How does a binder grip a surface where greasy side chains lie among acidic ones and stretches of exposed backbone? It has to cover the nonpolar groups without leaving the polar ones buried and unpaired. That is the problem at this site on thiol reductase thioredoxin from Bacillales, approached here with a ranked series of nanobody variants.

Target sequence: MTTSTRIESRDSFKETIQTETPVAVEFSAGWCPDCRRLDMFMDDVLNHFDNLPLHKVDTEQLPDITSEQEVMGIPSILVFQNGEKIGHLHSADAKTPDQVSEFFSKYY

Starting nanobody: EVQLLESGGGEVQPGGSLRLSCAASGFTYEVLYSSWYRQAPGKQREWVSVIASSGSTKYAESVKGRFTISRDNAKNTLYLQMSSLRAEDTAVYYCAKQVRDSGSQSKAYWGQGTLVTVKP

Modelled complex:
């Protein structure tokens, strides 16, 4: 069972977000301490949502996607449906398991 | 403290050209990428272009071929060269810079905007 995948191109990003079921995407970078802290609790959060698949974008690998989606801090979690952004959890609000769980509950 | 100030906006006829500038000061952080956005009256803000630290550039489809993003690192200045302007390009244009501060935290800074008006 795949619980996360990395998006490595603009074409793959476009394909990934074009589903009727909401799709979650985390924007992060390897140097980011807050991103590592999020990763440490994220498995528990995802288990609560029936192992919700989480896709990841490296903001330095894909700065055009990151900029286009207005990701201004990392980590950020965005939710897409039918190619459109329907949710945006800013990094300031992505500090605890409860914050991320509350966000996901809006879509799952 | 990073401060961003846009300039170069103004009134222009269709088909005309303008060059926007975004001067940065307090630049002590690694800039990850720099972007231009615009917001027309009554509309949502839209992304226009990005230049990455590598120098790689990308553009929104609506401006591709007409706008060019560039930078002068010695002057800490970001540019947007706009050509073949159309009425629908009328907007307040904002620059933004995404940086990594000394604590390895990601931050974004925004300018206050500069108005571009293309007469119908």
């Amino acid at each position: 069972m795949t619980t996360s995948t990395r998006i490595e191109s603009r074409d793959s990003f476009k394909e990934t977000i074009q589903t009727e079921t909401p799709v979650a995407v985390e924007f992060s970078a390897g140097w980011c301490p807050d991103c590592r802290r999020l990763d440490m609790f994220m498995d528990d959060v995802l288990n609560h949502f029936d192992n919700l698949p989480l896709h990841k974008v490296d903001t330095e690998q894909l700065p055009d996607i990151t900029s286009e989606q207005e990701v201004m801090g990392i980590p950020s979690i965005l939710v897409f449906q039918n190619g459109e952004k329907i949710g945006h959890l800013h990094s300031a609000d992505a500090k605890t398991p409860d914050q991320v769980s509350e966000f996901f509950s809006k879509y799952y | 403290e990073v401060q961003l100030l846009e300039s170069g906006g103004g009134e222009v006829q269709p088909g005309g050209s303008l060059r926007l500038s975004c001067a940065a000061s307090g630049f002590t952080y690694e800039v990850l990428y720099s972007s231009w956005y615009r917001q027309a009256p009554g509309k949502q803000r839209e992304w226009v272009s990005v230049i990455a630290s590598s120098g790689s550039t990308k553009y929104a489809e609506s401006v591709k071929g007409r706008f060019t993003i560039s930078r002068d690192n010695a002057k800490n200045t970001l540019y947007l060269q706009m050509s073949s302007l159309r009425a629908e390009d009328t907007a307040v244009y904002y620059c933004a810079k995404q940086v990594r501060d000394s604590g390895s935290q990601s931050k974004a800074y925004w300018g206050q905007g500069t108005l571009v008006t293309v007469k119908p």

All structures and binding effects are computed estimates, untested by experiment. Residues are numbered sequentially along each chain, without an antibody numbering scheme. Each step makes a substitution in the current lead, the best nanobody so far, and is judged against it.

Q: What does Val50Gly do in the binder's CDR2?

A: The predicted effect is negative, so valine stays. Neither the starting design nor the variant has a reliable modeled position on the target, so contacts cannot explain the difference. Glycine removes the side chain and loosens the backbone, and either could matter.

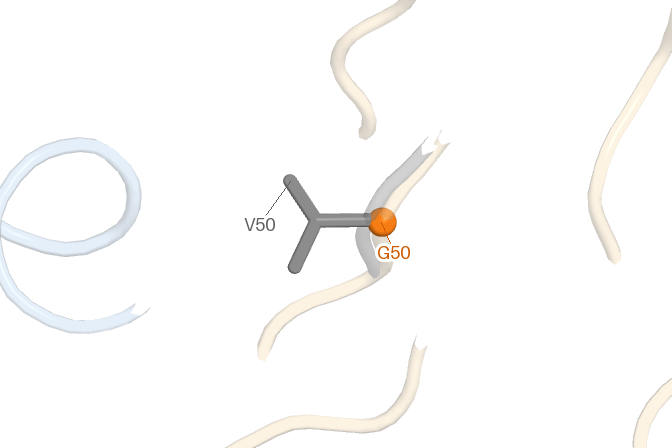
Val50Gly with the old binder laid onto the new pose; close-ups show the old side chain gray, the new one orange and target residues blue, though none is near enough to draw here. These views use one predicted model apiece and draw its polar contacts as dashes; some don't hold up in repeat predictions, and the text doesn't count them.

Q: How does Ser104Asn in CDR3 fare?

A: It has a positive predicted effect and is carried forward. The placement is uncertain with serine, but the nanobody now takes a well-defined position, with Asn104 against the target's Trp31 and Pro33. The larger amide may reach these rings while remaining polar enough to tolerate water.

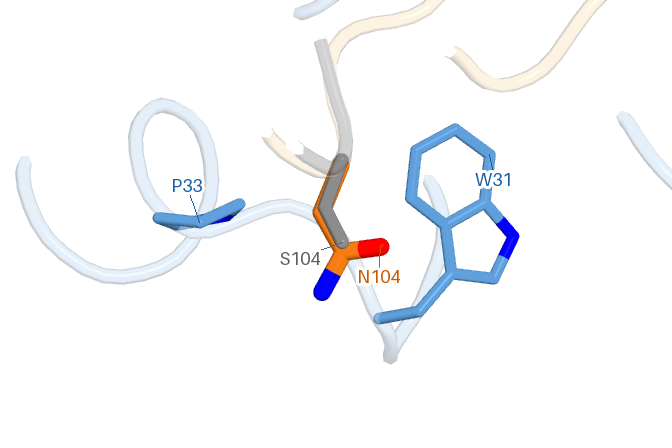
Ser104Asn with target Trp31 and Pro33.

Q: What if Arg100Asp reverses a charge in CDR3?

A: The predicted effect is strongly negative. Arginine lies against the target's Trp31, whereas the aspartate variant cannot be placed reliably. A long cation can interact favorably with an aromatic ring, and a short anion is probably a poor substitute on this acidic surface. Arginine remains.

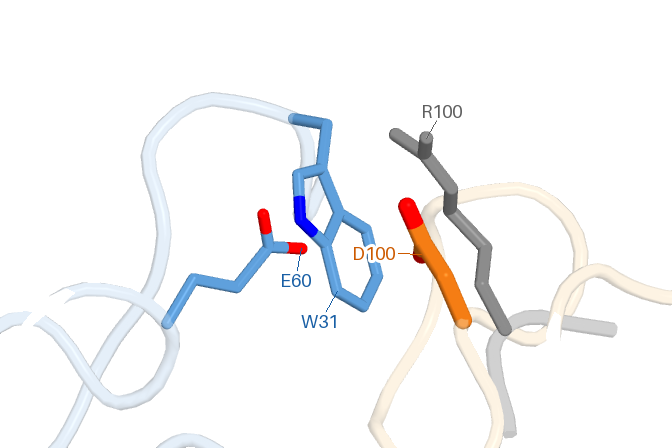
Arg100Asp laid onto the earlier design's pose, with target Trp31 and Glu60.

Q: What comes of Leu32Pro in CDR1?

A: This step is negative in the prediction and is set aside. Leucine touches the target's Trp31, and with proline the binding arrangement becomes uncertain. Proline has less reach and restricts the backbone, which may disturb that contact.

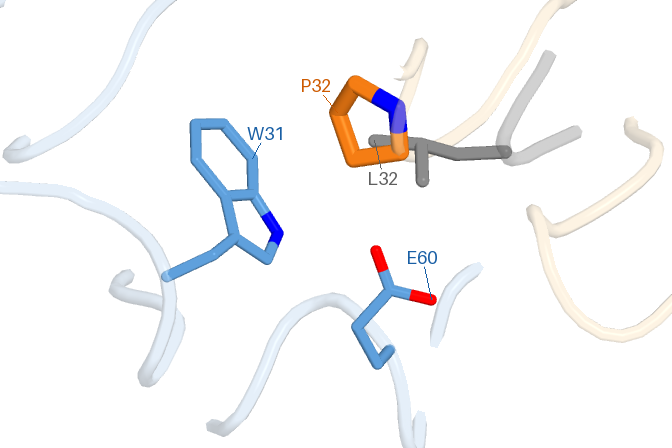
Leu32Pro with target Trp31 and Glu60.

Q: How does Val50Leu compare with the current lead?

A: Its predicted effect is large and negative. In the current lead, Val50 rests on Pro63 and Asp64 of a target helix, but the leucine variant finds no dependable placement. Together with the glycine result, this suggests a space suited to a compact, branched side chain, and valine is kept.

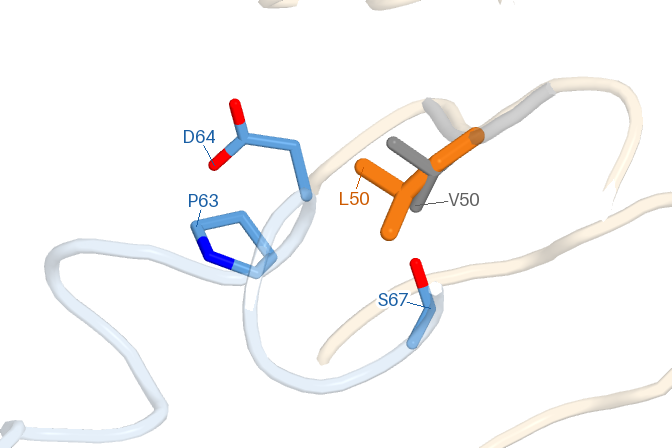
Val50Leu laid onto the earlier design's pose, with target Pro63, Asp64 and Ser67.

Q: What happens with Ser106Met in CDR3?

A: The predicted effect is strongly positive, and methionine joins Asn104 in the current lead. Serine touches only the target's Ile74, while methionine also reaches Thr59, Met72 and Gly73. Its flexible, nonpolar chain plausibly fills space that serine leaves empty. The binder's Gln98 also shifts its hydrogen bond from the backbone of target Met72 to that of Val71.

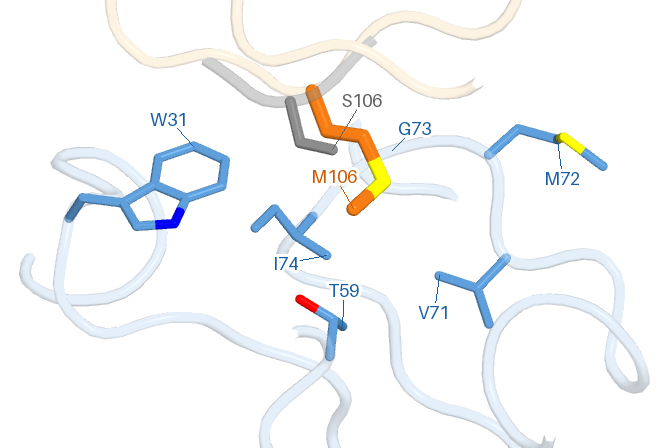
Ser106Met with target Trp31, Thr59 and Val71 through Ile74.

Q: What does an aromatic ring bring in Arg100Trp?

A: A strongly negative effect is predicted, so the current lead stands. Arginine's contact with target Trp31 gives way to a complex with no trustworthy geometry. A bulky neutral ring apparently cannot replace the flexible, charged chain.

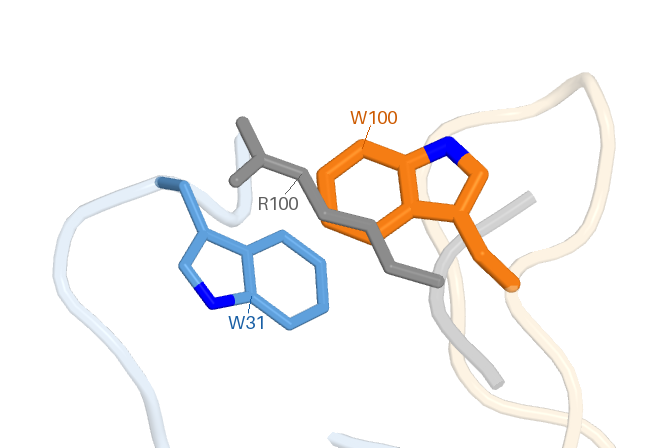
Arg100Trp with target Trp31.

Q: How does the design respond to Ala108Met in CDR3?

A: The computed effect is strongly negative, and alanine is retained. Its methyl group sits against the target's Met72, while the methionine variant has no clear docking position. If the surfaces already meet closely here, a longer chain may push them apart.

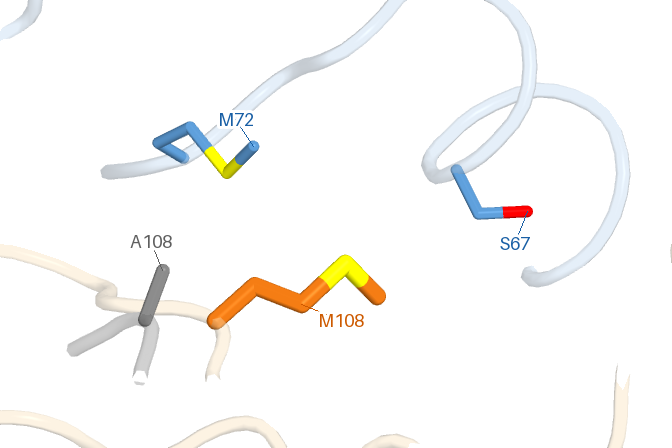
Ala108Met with target Ser67 and Met72.

Q: What follows from Tyr33Val in CDR1?

A: The predicted effect is about neutral, and the current lead keeps tyrosine. The ring spans the target's Pro63, Thr66 and Ser67, while valine reaches only Pro63. Elsewhere, binder Tyr37 and Gln98 gain contact with target Met72, and binder Trp47 loses target Asp64. These gains and losses may offset each other.

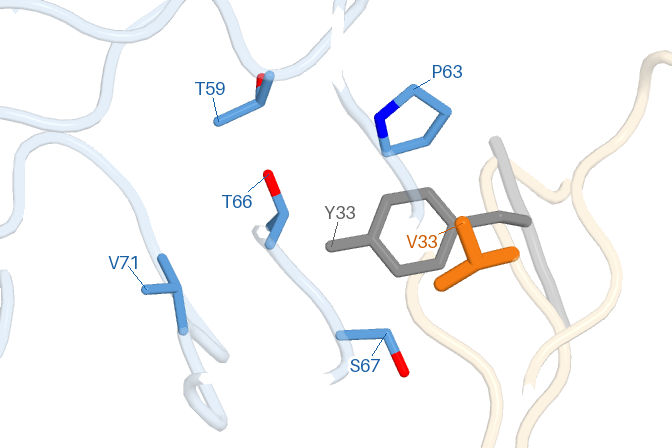
Tyr33Val with target Thr59, Pro63, Thr66, Ser67 and Val71.

Q: Where does Met106Leu leave the design?

A: About where it was, by prediction, so methionine stays. Leucine keeps the contacts with target Met72, Gly73 and Ile74 and trades Thr59 for Trp31. Binder Leu32 gains target Glu60, binder Val50 exchanges target Ser67 for Pro63, and binder Tyr33 loses target Thr66 and Ser67. A nonpolar chain of similar size seems to serve equally well.

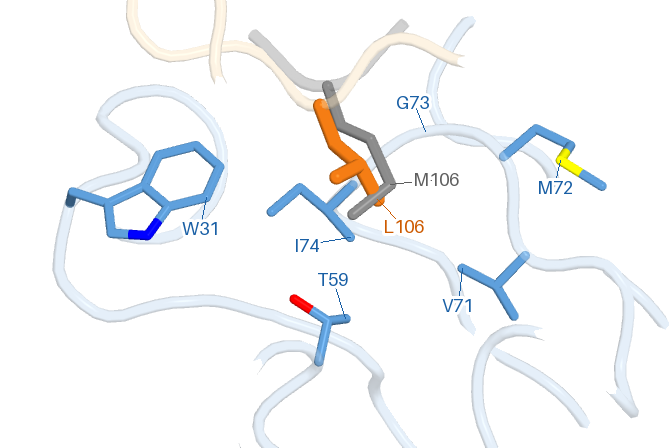
Met106Leu with target Trp31, Thr59 and Val71 through Ile74.

Q: What is the effect of Leu32Glu?

A: It is predicted to be strongly negative, and leucine is kept. Leucine lies against target Trp31, but the glutamate variant has no settled placement. A carboxylate is probably ill suited to covering that ring and may be repelled by the target's nearby Glu60.

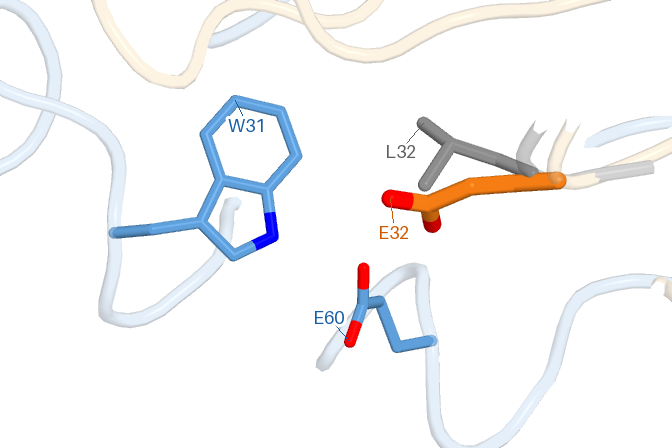
Leu32Glu laid onto the earlier design's pose, with target Trp31 and Glu60.

Q: What about Leu32Phe at the same position?

A: The predicted effect is strongly negative, leaving the current lead unchanged. Phenylalanine keeps leucine's contact with target Trp31 and adds Thr59 and Glu60, so the contacts alone do not explain the loss. The rigid ring may fit awkwardly even though it touches more of the target.

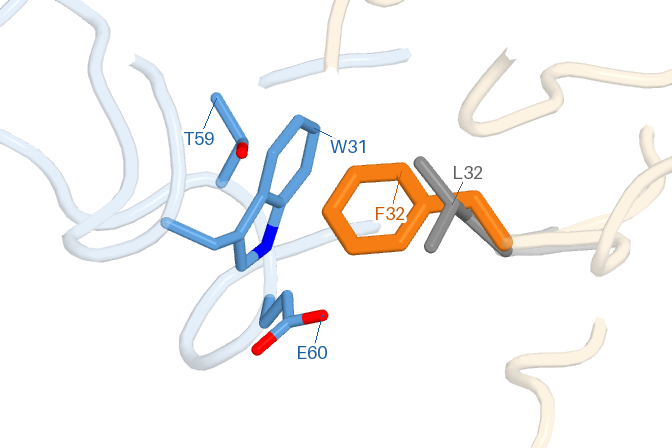
Leu32Phe with target Trp31, Thr59 and Glu60.

Q: How does Arg100Lys turn out?

A: The prediction is essentially neutral, and arginine stays in place. Lysine lies against target Trp31 as arginine does. Both offer a long, flexible chain with a positive tip, which suggests that these shared features matter more than the exact end group.

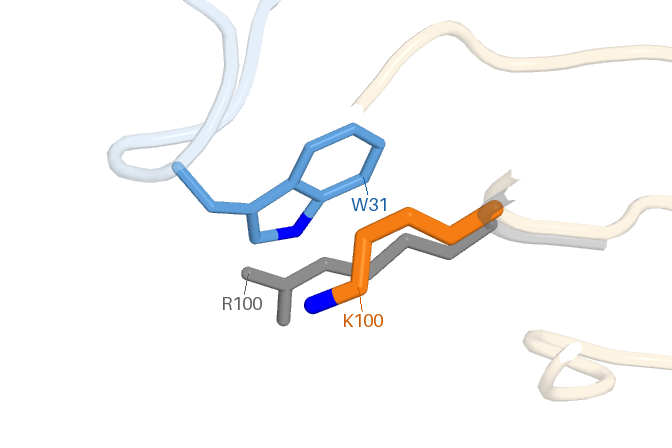
Arg100Lys with target Trp31.

Q: What does Arg100Leu do?

A: It has a large negative predicted effect and is not adopted. Arginine contacts target Trp31, whereas the leucine variant cannot be positioned with confidence. Nonpolar character alone seems insufficient, in keeping with a need for length and positive charge.

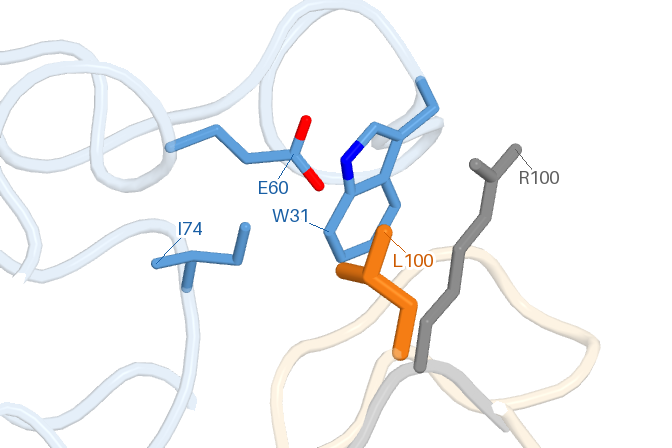
Arg100Leu laid onto the earlier design's pose, with target Trp31, Glu60 and Ile74.

Q: What happens when Tyr33Phe removes a hydroxyl group?

A: The predicted effect is positive, and Phe33 enters the current lead alongside Asn104 and Met106. Like tyrosine, it covers target Pro63, Thr66 and Ser67, and binder Gln98 gains contact with target Met72. Phenylalanine may keep the coverage that valine gives up while avoiding the cost of partly burying a hydroxyl.

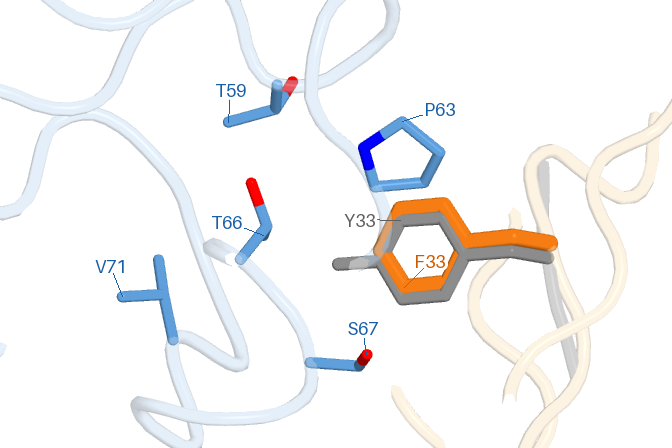
Tyr33Phe with target Thr59, Pro63, Thr66, Ser67 and Val71.

Q: What results from Ala108Phe?

A: The computed effect is large and negative, so alanine stays. Both side chains touch target Met72, but with phenylalanine, binder Gln98 and Trp110 lose their contacts with that residue, and binder Tyr37 loses target Glu70. The ring probably crowds out its neighbors, which fits the earlier result with methionine.

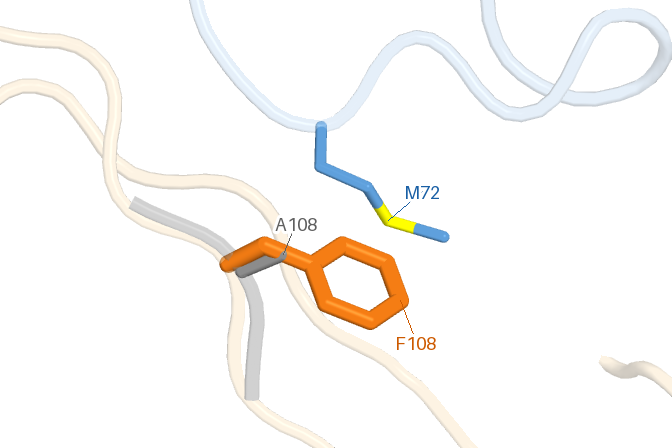
Ala108Phe with target Met72.

Q: How does Arg100Leu behave with Phe33 in the binder?

A: The effect is again predicted to be strongly negative, so arginine remains. This time leucine does touch target Trp31, as arginine does. However, binder Asn104 loses that ring, binder Phe33 loses target Thr66, and binder Trp47 loses its hydrogen bond to target Ser67. The cationic chain may help to seat the wider interface.

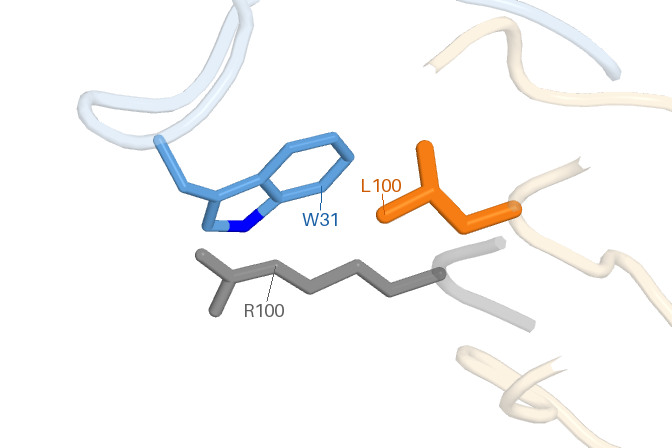
Arg100Leu with target Trp31.

Q: How does Met106Phe fare?

A: Its predicted effect is negative, and methionine is kept. Phenylalanine retains the contacts with target Thr59, Met72, Gly73 and Ile74 and adds Trp31. Binder Gln98, though, loses its hydrogen bond to the backbone of target Val71 and its contact with Met72. The stiffer, wider ring may shift that part of CDR3.

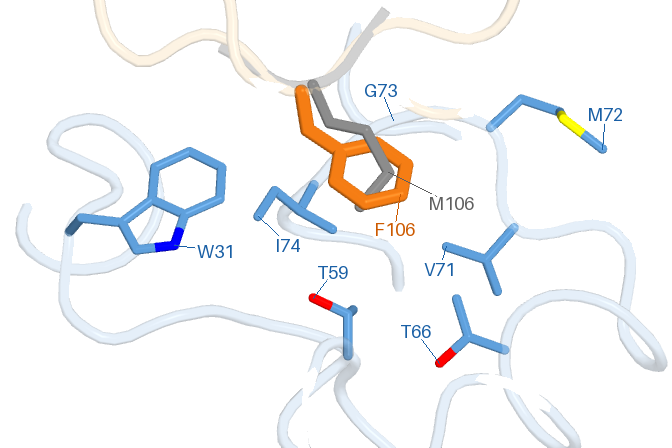
Met106Phe with target Trp31, Thr59, Thr66 and Val71 through Ile74.

The best design overall is Tyr33Phe/Ser104Asn/Ser106Met. Its predicted improvement over the start is large, and its interface is modeled with confidence.

Final nanobody: EVQLLESGGGEVQPGGSLRLSCAASGFTYEVLFSSWYRQAPGKQREWVSVIASSGSTKYAESVKGRFTISRDNAKNTLYLQMSSLRAEDTAVYYCAKQVRDSGNQMKAYWGQGTLVTVKP

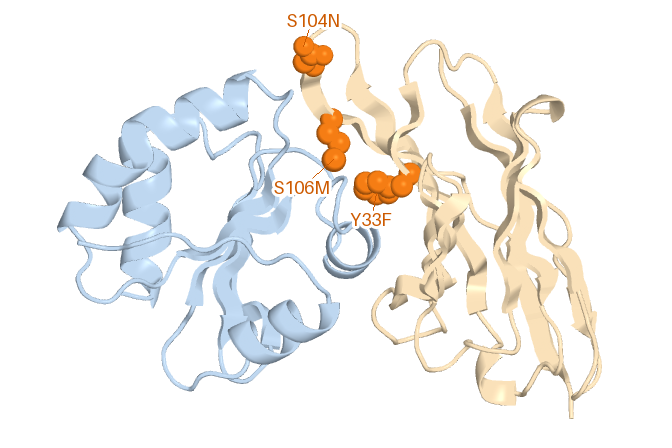
The whole final complex, with the target pale blue, the binder pale orange and the side chains that differ from the start as orange spheres.

Around target Trp31, the predictions favor a long, positively charged side chain at binder position 100, leucine at 32 and asparagine at 104. Along the target loop from Val71 to Ile74, they favor a flexible nonpolar chain, methionine or leucine, at binder position 106 and a small alanine at 108, leaving room for binder Gln98 and Trp110. Against the target helix bearing Pro63 and Ser67, they favor phenylalanine at binder position 33 and compact valine at 50. The binder's framework, which is not varied here, adds hydrogen bonds from Tyr37 and Trp47 to target Ser67 and a salt bridge from Arg45 to target Glu70.

In the binder, the predictions argue against acidic or neutral replacements at 100, proline, acid or an aromatic ring at 32, glycine or leucine at 50, serine or phenylalanine at 106, and bulk at 108. They favor side chains that fit without displacing their neighbors over those that simply touch more of the target.